A single alanine, on a helix of a bacterial acylphosphatase, sits at the centre of the site we are looking at. Its side chain is only a methyl group, so a binder can come close enough to reach the backbone beside it. Our binder is a nanobody of 118 residues, numbered sequentially rather than by an antibody scheme. Every structure here is predicted, and every change in binding is a model's assessment of that structure, with nothing measured.

Here is the target: MSTISLQVYGKVQGVYYRASTRDQALALGLTGWVRNMPDGTVLLHASGTVAQLKALEAWCKKGPRGAEVSKLVKMELPEQEFENFIVVR

And here is the starting nanobody: QLQLVESGGGLVQAGGSLRLSCTASGSVYIMGWFRQGPGKEREFVASIILSGGTTYYADSVKGRFTISRDNAKNTLYLQMNSLKSEDTAVYYCAAVQRGPGLILERHWGKGTRVTVSS

In silico complex, binder last:
Amino acid sequence: MSTISLQVYGKVQGVYYRASTRDQALALGLTGWVRNMPDGTVLLHASGTVAQLKALEAWCKKGPRGAEVSKLVKMELPEQEFENFIVVR
Amino acid sequence: QLQLVESGGGLVQAGGSLRLSCTASGSVYIMGWFRQGPGKEREFVASIILSGGTTYYADSVKGRFTISRDNAKNTLYLQMNSLKSEDTAVYYCAAVQRGPGLILERHWGKGTRVTVSS
């Protein structure tokens, strides 16, 4: 099990990015959270297998309809457990 | 409270097949299968997002396992073919349900045991 951070840049707030990310993460069996950041980015932390985290990352590069992702910054984090995958306000 | 009832587990020789079933007692948004082998953490196997029917598979089971759903029976299936000893685990049905305030809640079944002998 691994934990990563993804910070997503572009037109990514107000386009259902957080809710869509939660749905994808839950379907992939990942745990963690996603939130809008004051700088206009979306930040998420996710824990799971390397293969499932790669699948989430690939989806995040595209995002939902209406999103325009310009950059995605990935960082590996120390392993952390979460209980669910939630949208943070 | 949402209940998930799994069935279909058992003992099978390598190369054999089993079909798991999971019936949900209420409306669900996402359903899936996870498994836990001896001394291992629970790992993702397959899932389906019910709106649109999008499916996901772990790389270790792609081409061998097929997830499907009967919406009328609120039942999730996992067809497991070409079973390997590495597939030996307790298989858990999981579901995501909309809770109060649009919070999504994940629920787990009790599990069904699959043993693959070589």

That alanine is A27, and the binder surrounds it with I30, S47, I49 and Y56. The same target helix offers charged R22 and D23, polar Q24, and hydrophobic L26 and L28, while N84 and I86 lie on a nearby loop and strand. Each mutant is made from the best design so far, the parent sequence, and compared with it.

We begin with Y29→K in the binder's first variable loop, where the tyrosine rests against target D23 and hydrogen-bonds to it. The mutant ranks far better and becomes the parent sequence. Binder I49 gains contact with target Q24, while binder R106 loses a hydrogen bond to the backbone of target L30. Lysine might suit the acidic D23, but it is modelled near the target's positive R22, so the contacts do not readily explain the gain.

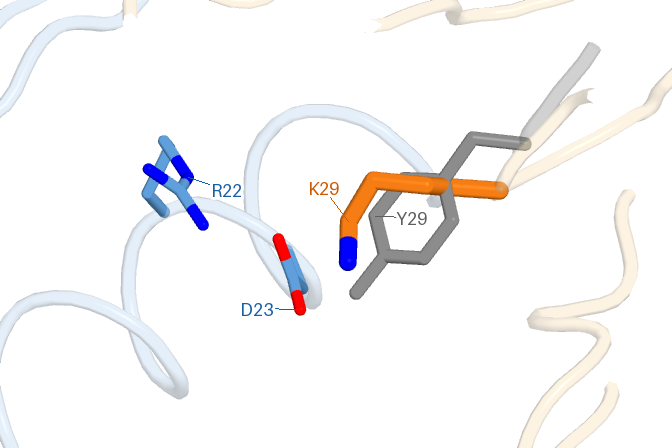
Y29→K beside target R22 and D23, with the old side chain in gray, the new one in orange and target residues in blue. Here and below, any dashes link polar atoms that lie close in one sampled model; the description keeps to bonds found in a majority of the models.

Next door, I30→L changes a residue that lies against target D23 and A27. Predicted affinity decreases sharply. The model cannot place this mutant reliably on the target. Since the two side chains have the same size and similar hydrophobicity, shape is probably what matters.

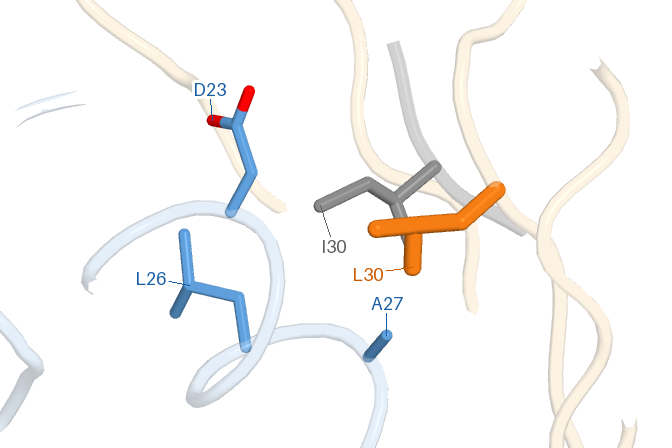
I30→L with target D23, L26 and A27.

Now take I30→Y, L102→Y and L104→Y together. I30 touches target D23 and A27. In the third variable loop, L102 grazes target R22, while L104 leans on R22 and L26 and hydrogen-bonds through its backbone to N84. The mutant underperforms badly in silico, and no dependable complex emerges. The rings may crowd the helix, but we cannot single one out.

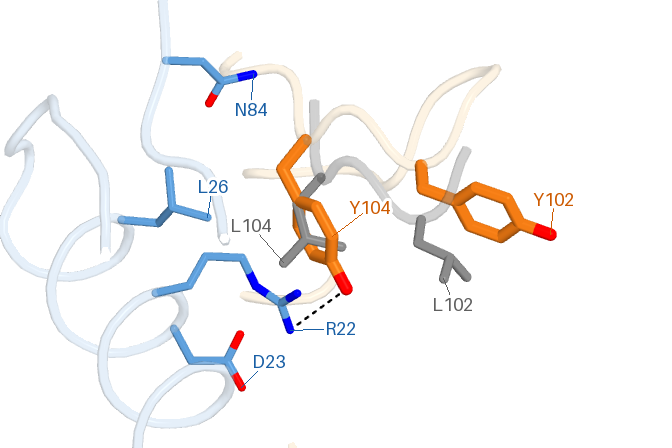
L104→Y and L102→Y with target R22, D23, L26 and N84.

Another mutant combines S47→Y, I49→R and R106→Y. In the parent sequence, S47 touches target A27 and hydrogen-bonds to its backbone, I49 covers D23, Q24 and A27, and R106 hydrogen-bonds to the backbone of L26. This set ranks far worse, and its binding mode is uncertain. Both backbone bonds may be disturbed, although the individual effects are unresolved.

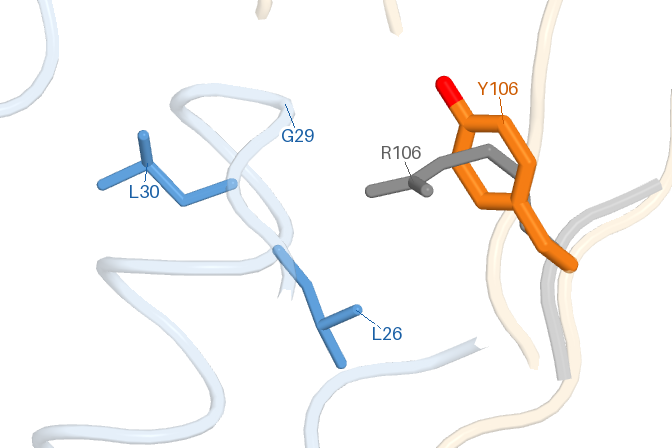
R106→Y, laid onto the parent's pose, with target L26, G29 and L30.

Consider I49→V, Y56→F and L104→R. I49 spans target D23, Q24 and A27; Y56 hydrogen-bonds to Q24 and lies across Q24, A27 and L28; and L104 meets R22, L26 and N84. The combination is predicted to be strongly deleterious. We have no trustworthy structure to inspect, and the shorter side chain, the missing hydroxyl or the added charge could each contribute.

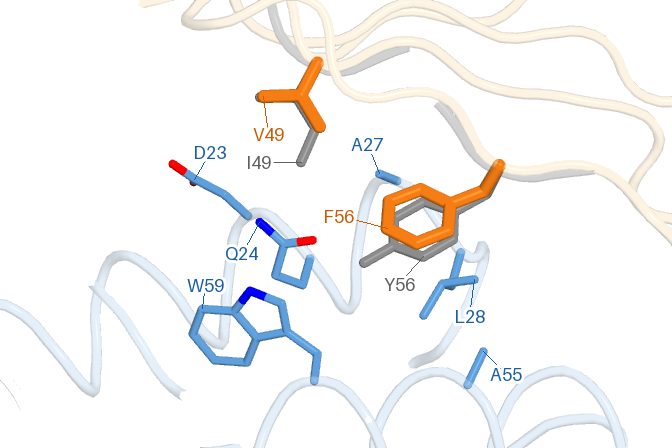
Y56→F and I49→V, superposed on the parent's pose, near target D23, Q24, A27 and L28.

With I49→V, I103→W and L104→I, everything stays hydrophobic. I49 sits on the target helix around A27, I103 touches I86 on the target strand, and L104 contacts R22, L26 and N84. The mutant ranks far worse, with no convincing placement. Hydrophobic character alone seems insufficient for at least one of these positions.

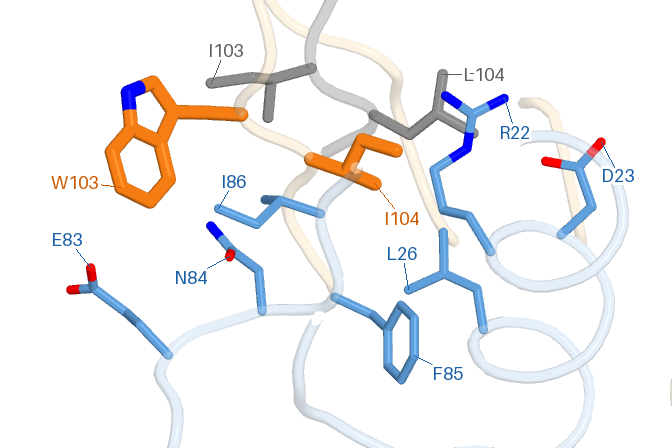
L104→I and I103→W with target residues including R22, L26, N84 and I86.

What about L104→R alone, replacing the leucine that lies on target R22 and L26? Predicted affinity decreases. The arginine keeps both contacts and the backbone bond to N84, but brings its positive charge close to R22. Binder L102 gains a backbone hydrogen bond to target R22, and binder R106 settles against L26. Meanwhile I49 loses its packing against target D23 and Q24, as does Y56 against Q24. Charge repulsion and a looser fit plausibly outweigh the gains.

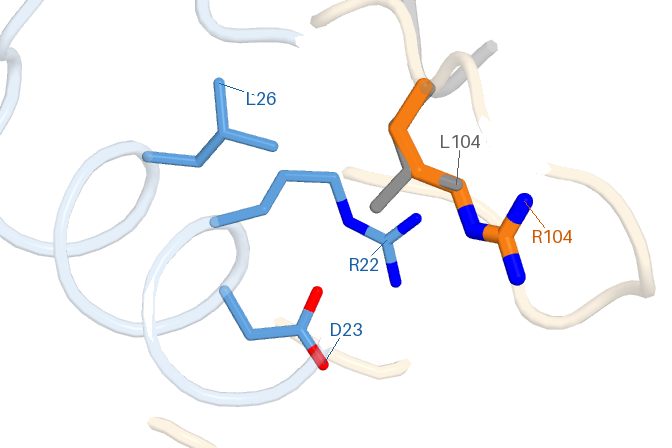
L104→R with target R22, D23 and L26.

I30→N puts an amide where isoleucine meets target D23 and A27. In silico, it underperforms by a wide margin, and the model settles on no clear complex. Like leucine, asparagine lacks isoleucine's branch next to the backbone, and its polarity probably makes it a poor partner for the alanine methyl as well.

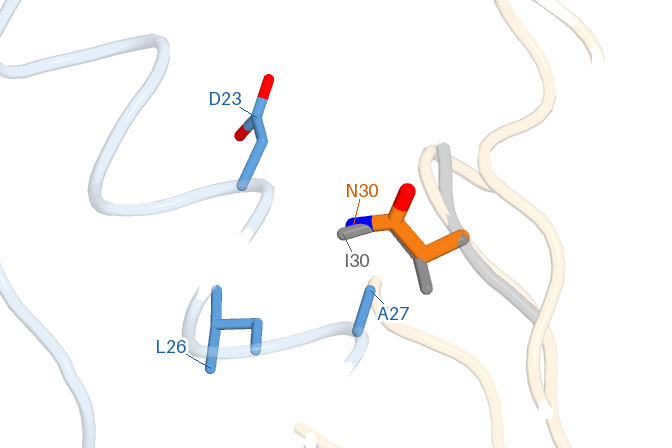
I30→N, placed in the parent's pose, with target D23, L26 and A27.

R106→S shortens the side chain that hydrogen-bonds to the backbone of target L26. This substitution ranks far worse. Its contacts cannot be read with confidence, but serine is presumably too short to reach the carbonyl available to arginine.

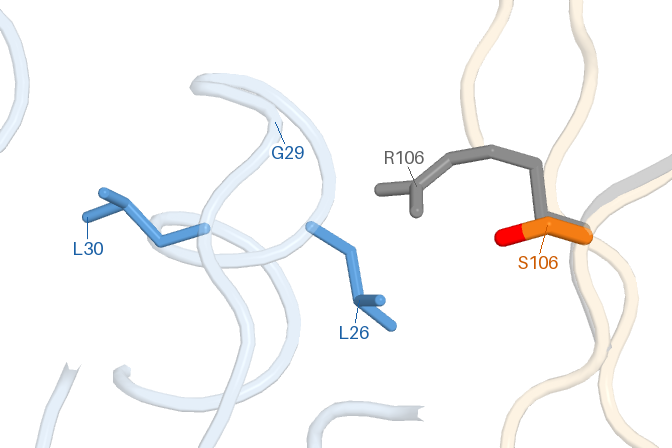
R106→S, overlaid on the parent's pose, with target L26, G29 and L30.

S47→R lengthens the residue that nestles against target A27 and bonds to its backbone. Predicted affinity decreases steeply, and the docking becomes unreliable. A likely reason is that the helix comes too close here to leave room for arginine.

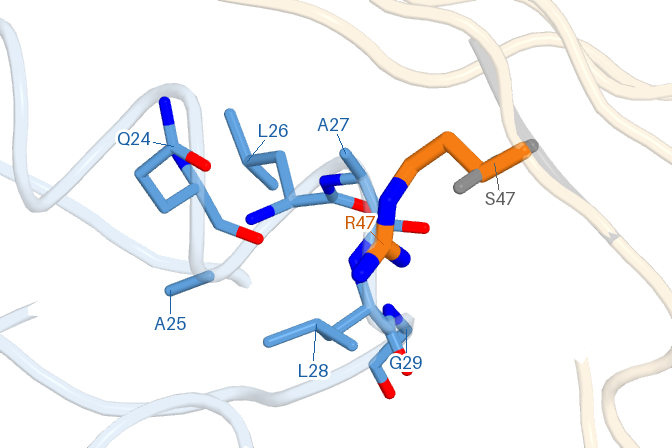
S47→R, set in the parent's pose, beside target Q24 through G29.

We turn to T54→N, Y56→F and I103→Y. T54 only brushes target Q24, Y56 bonds to Q24 while covering it along with A27 and L28, and I103 touches I86. The mutant ranks far worse. The new N54 still brushes Q24, Y103 still meets I86, and F56 keeps the ring's packing but loses the hydrogen bond. That missing bond is a natural suspect, though Y56→F is not tested alone.

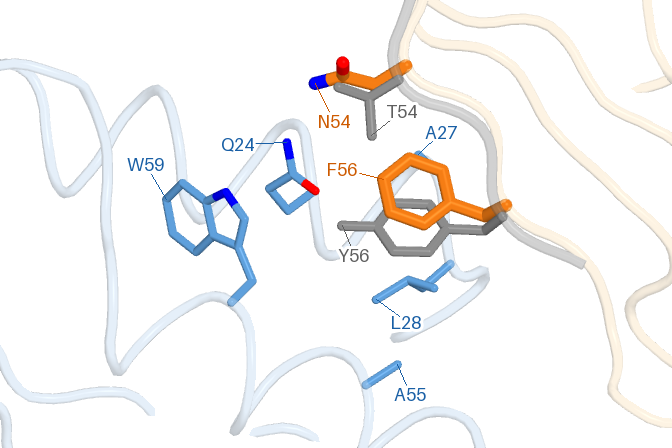
Y56→F and T54→N with target Q24, A27, L28, A55 and W59.

I30→V, S47→Y and R106→H alter, respectively, the contact with target D23 and A27, the bond to A27's backbone and the bond to L26's backbone. Together they are predicted to be highly deleterious. No reliable arrangement is found, so crowding at binder position 47 and lost reach at 30 or 106 all remain possible.

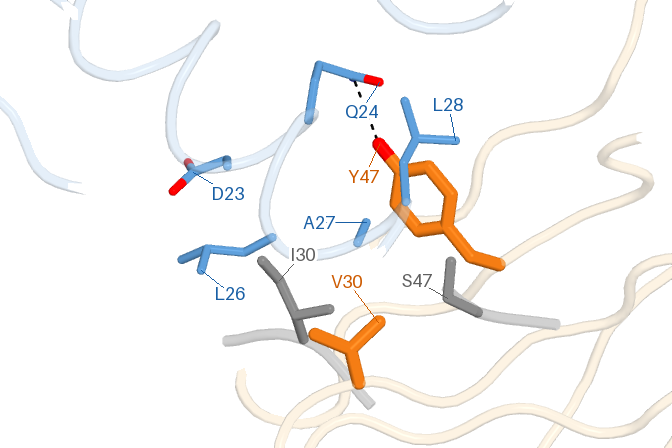
S47→Y and I30→V with target D23, Q24, L26, A27 and L28.

R106→W offers an indole in place of the arginine bonded to target L26's backbone. The mutant greatly underperforms the parent sequence in silico and has no well-defined binding mode. Tryptophan can donate a hydrogen bond, but its rigid ring may be unable to put the donor where flexible arginine does.

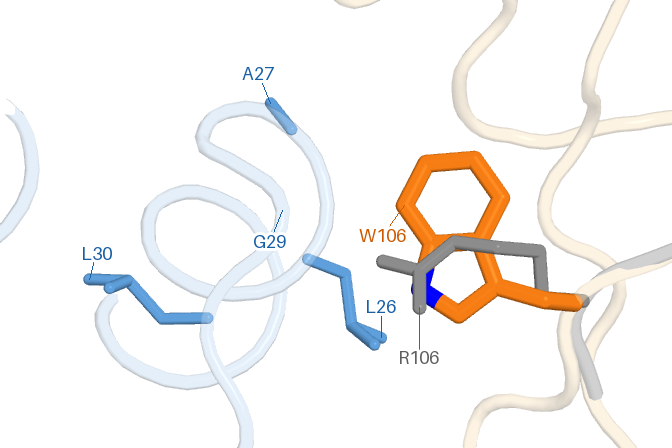
R106→W, laid onto the parent's pose, with target L26, A27, G29 and L30.

L104→I moves one methyl branch in the residue that rests on target R22 and L26 and bonds to N84. It ranks far worse, and the model is unsure where the nanobody sits. Branching next to the backbone may fit poorly here. Arginine, which lacks that branch, costs less despite its charge.

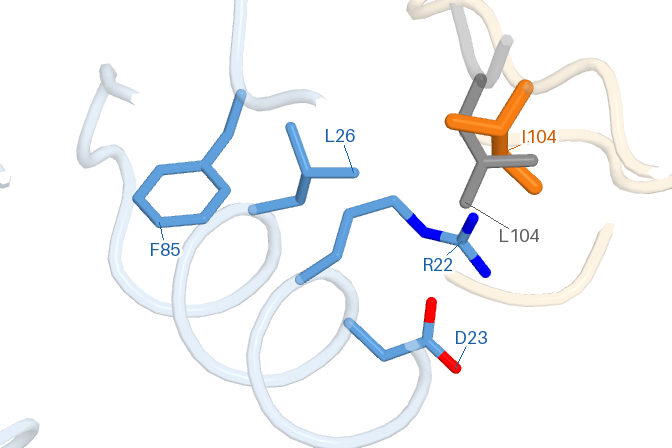
L104→I with target R22, D23, L26 and F85.

L102→G removes a side chain that makes only glancing contact with target R22. Predicted affinity increases, so G102 joins K29 in the parent sequence. The glycine has no persistent target contact, and binder R98 now lies near the like-charged R22, neither of which explains the improvement. Perhaps glycine lets the loop turn with less strain.

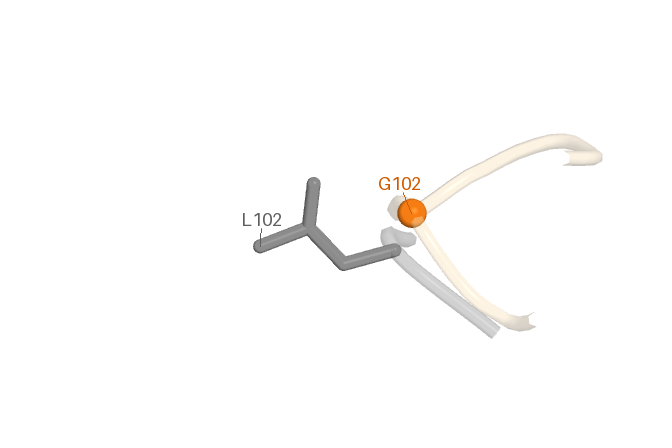
L102→G, with no target residue near enough to be drawn.

G52→T, T55→I and Q97→R change positions in and around the second and third variable loops, none in steady contact with the target. This mutant outperforms its parent in silico, and all three substitutions are carried forward. The new residues make no lasting target contacts either, and a salt bridge that binder K29 makes with target D23 in the preceding parent disappears. An effect on loop shape is possible, but the contacts give no explanation, and no single substitution can take the credit.

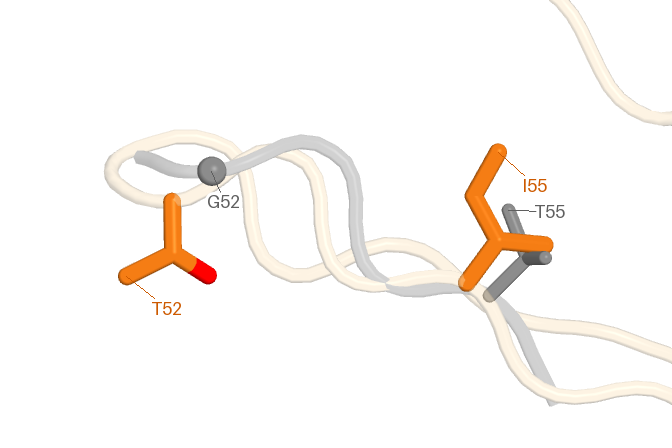
G52→T and T55→I, with no target residue within drawing distance.

L104→V trims the leucine that contacts target R22, L26 and N84. The substitution is predicted to be strongly deleterious. Valine keeps R22 and the backbone bond to N84 but no longer reaches L26. Binder I49 also loses target D23, although the K29 salt bridge returns. Valine and isoleucine both branch next to the backbone, which suggests that this shape packs poorly against L26.

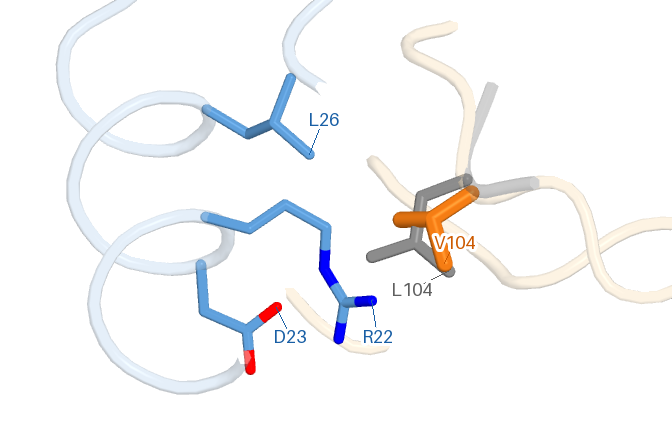
L104→V with target R22, D23 and L26.

R106→F exchanges the arginine bonded to target L26's backbone for a phenyl ring. The mutant ranks far worse and yields no credible complex. Phenylalanine has no side-chain donor, and together with serine and tryptophan it suggests that this position needs reach, flexibility and hydrogen bonding at once.

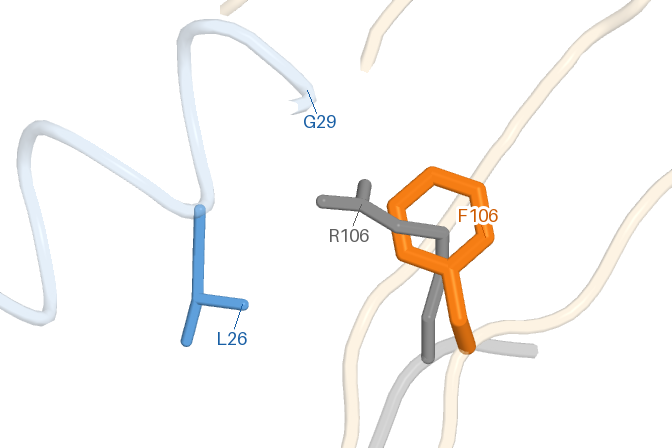
R106→F with target L26 and G29.

Now combine K29→W, S47→Y and I49→V. K29 lies near target R22, S47 bonds to A27's backbone, and I49 covers D23, Q24 and A27. Predicted affinity decreases greatly, leaving the interface unresolved. Every mutant containing S47→Y or I49→V fares similarly, but each carries other substitutions too, so we cannot assign the blame.

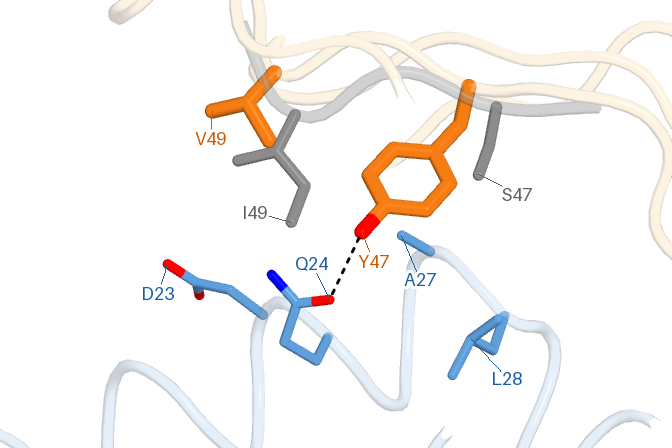
S47→Y and I49→V with target D23, Q24, A27 and L28.

The best design overall therefore carries Y29→K, G52→T, T55→I, Q97→R and L102→G. It ranks far better than the starting nanobody, and its interface is predicted with confidence.

Here is its sequence: QLQLVESGGGLVQAGGSLRLSCTASGSVKIMGWFRQGPGKEREFVASIILSTGTIYYADSVKGRFTISRDNAKNTLYLQMNSLKSEDTAVYYCAAVRRGPGGILERHWGKGTRVTVSS

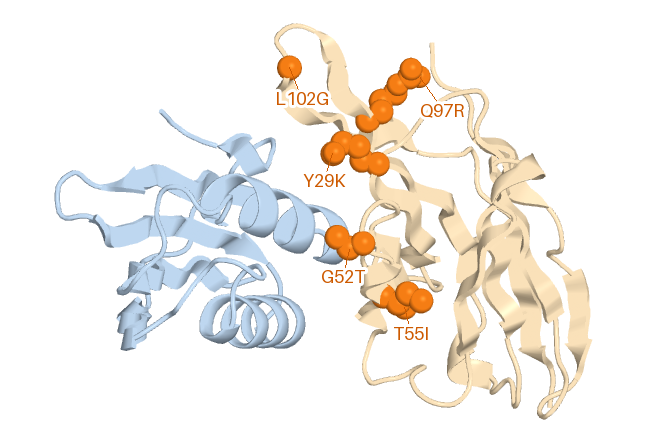
The whole final complex, with the target in pale blue, the binder in pale orange and side chains that differ from the start as orange spheres.

So what does this target want from a binder? The predictions favor closely fitted hydrophobic side chains around target L26 and A27. That means isoleucine at binder position 30 and leucine at 104, where even exchanging one isomer for the other is costly. Binder I49 also covers the helix, although it is only varied alongside other positions. Binder F34, F44 and V96 complete the packing against target G29, L28 and L26, and remain untested.

Around that patch, the predictions favor hydrogen-bond donors of suitable length: a small serine at binder position 47 for the backbone of A27, a long arginine at 106 for the backbone of L26 and, less certainly, tyrosine at 56 for Q24. At the rim they prefer lysine to tyrosine at binder position 29 and glycine to leucine at 102, with T52, I55 and R97 favored as a group.

What they disfavor in the binder is bulk at 47, short or aromatic residues at 106, leucine or asparagine at 30, and either positive charge or a branch next to the backbone at 104. The modelled advantage lies in preserving the close fit on the helix and varying the residues at its edge and beyond.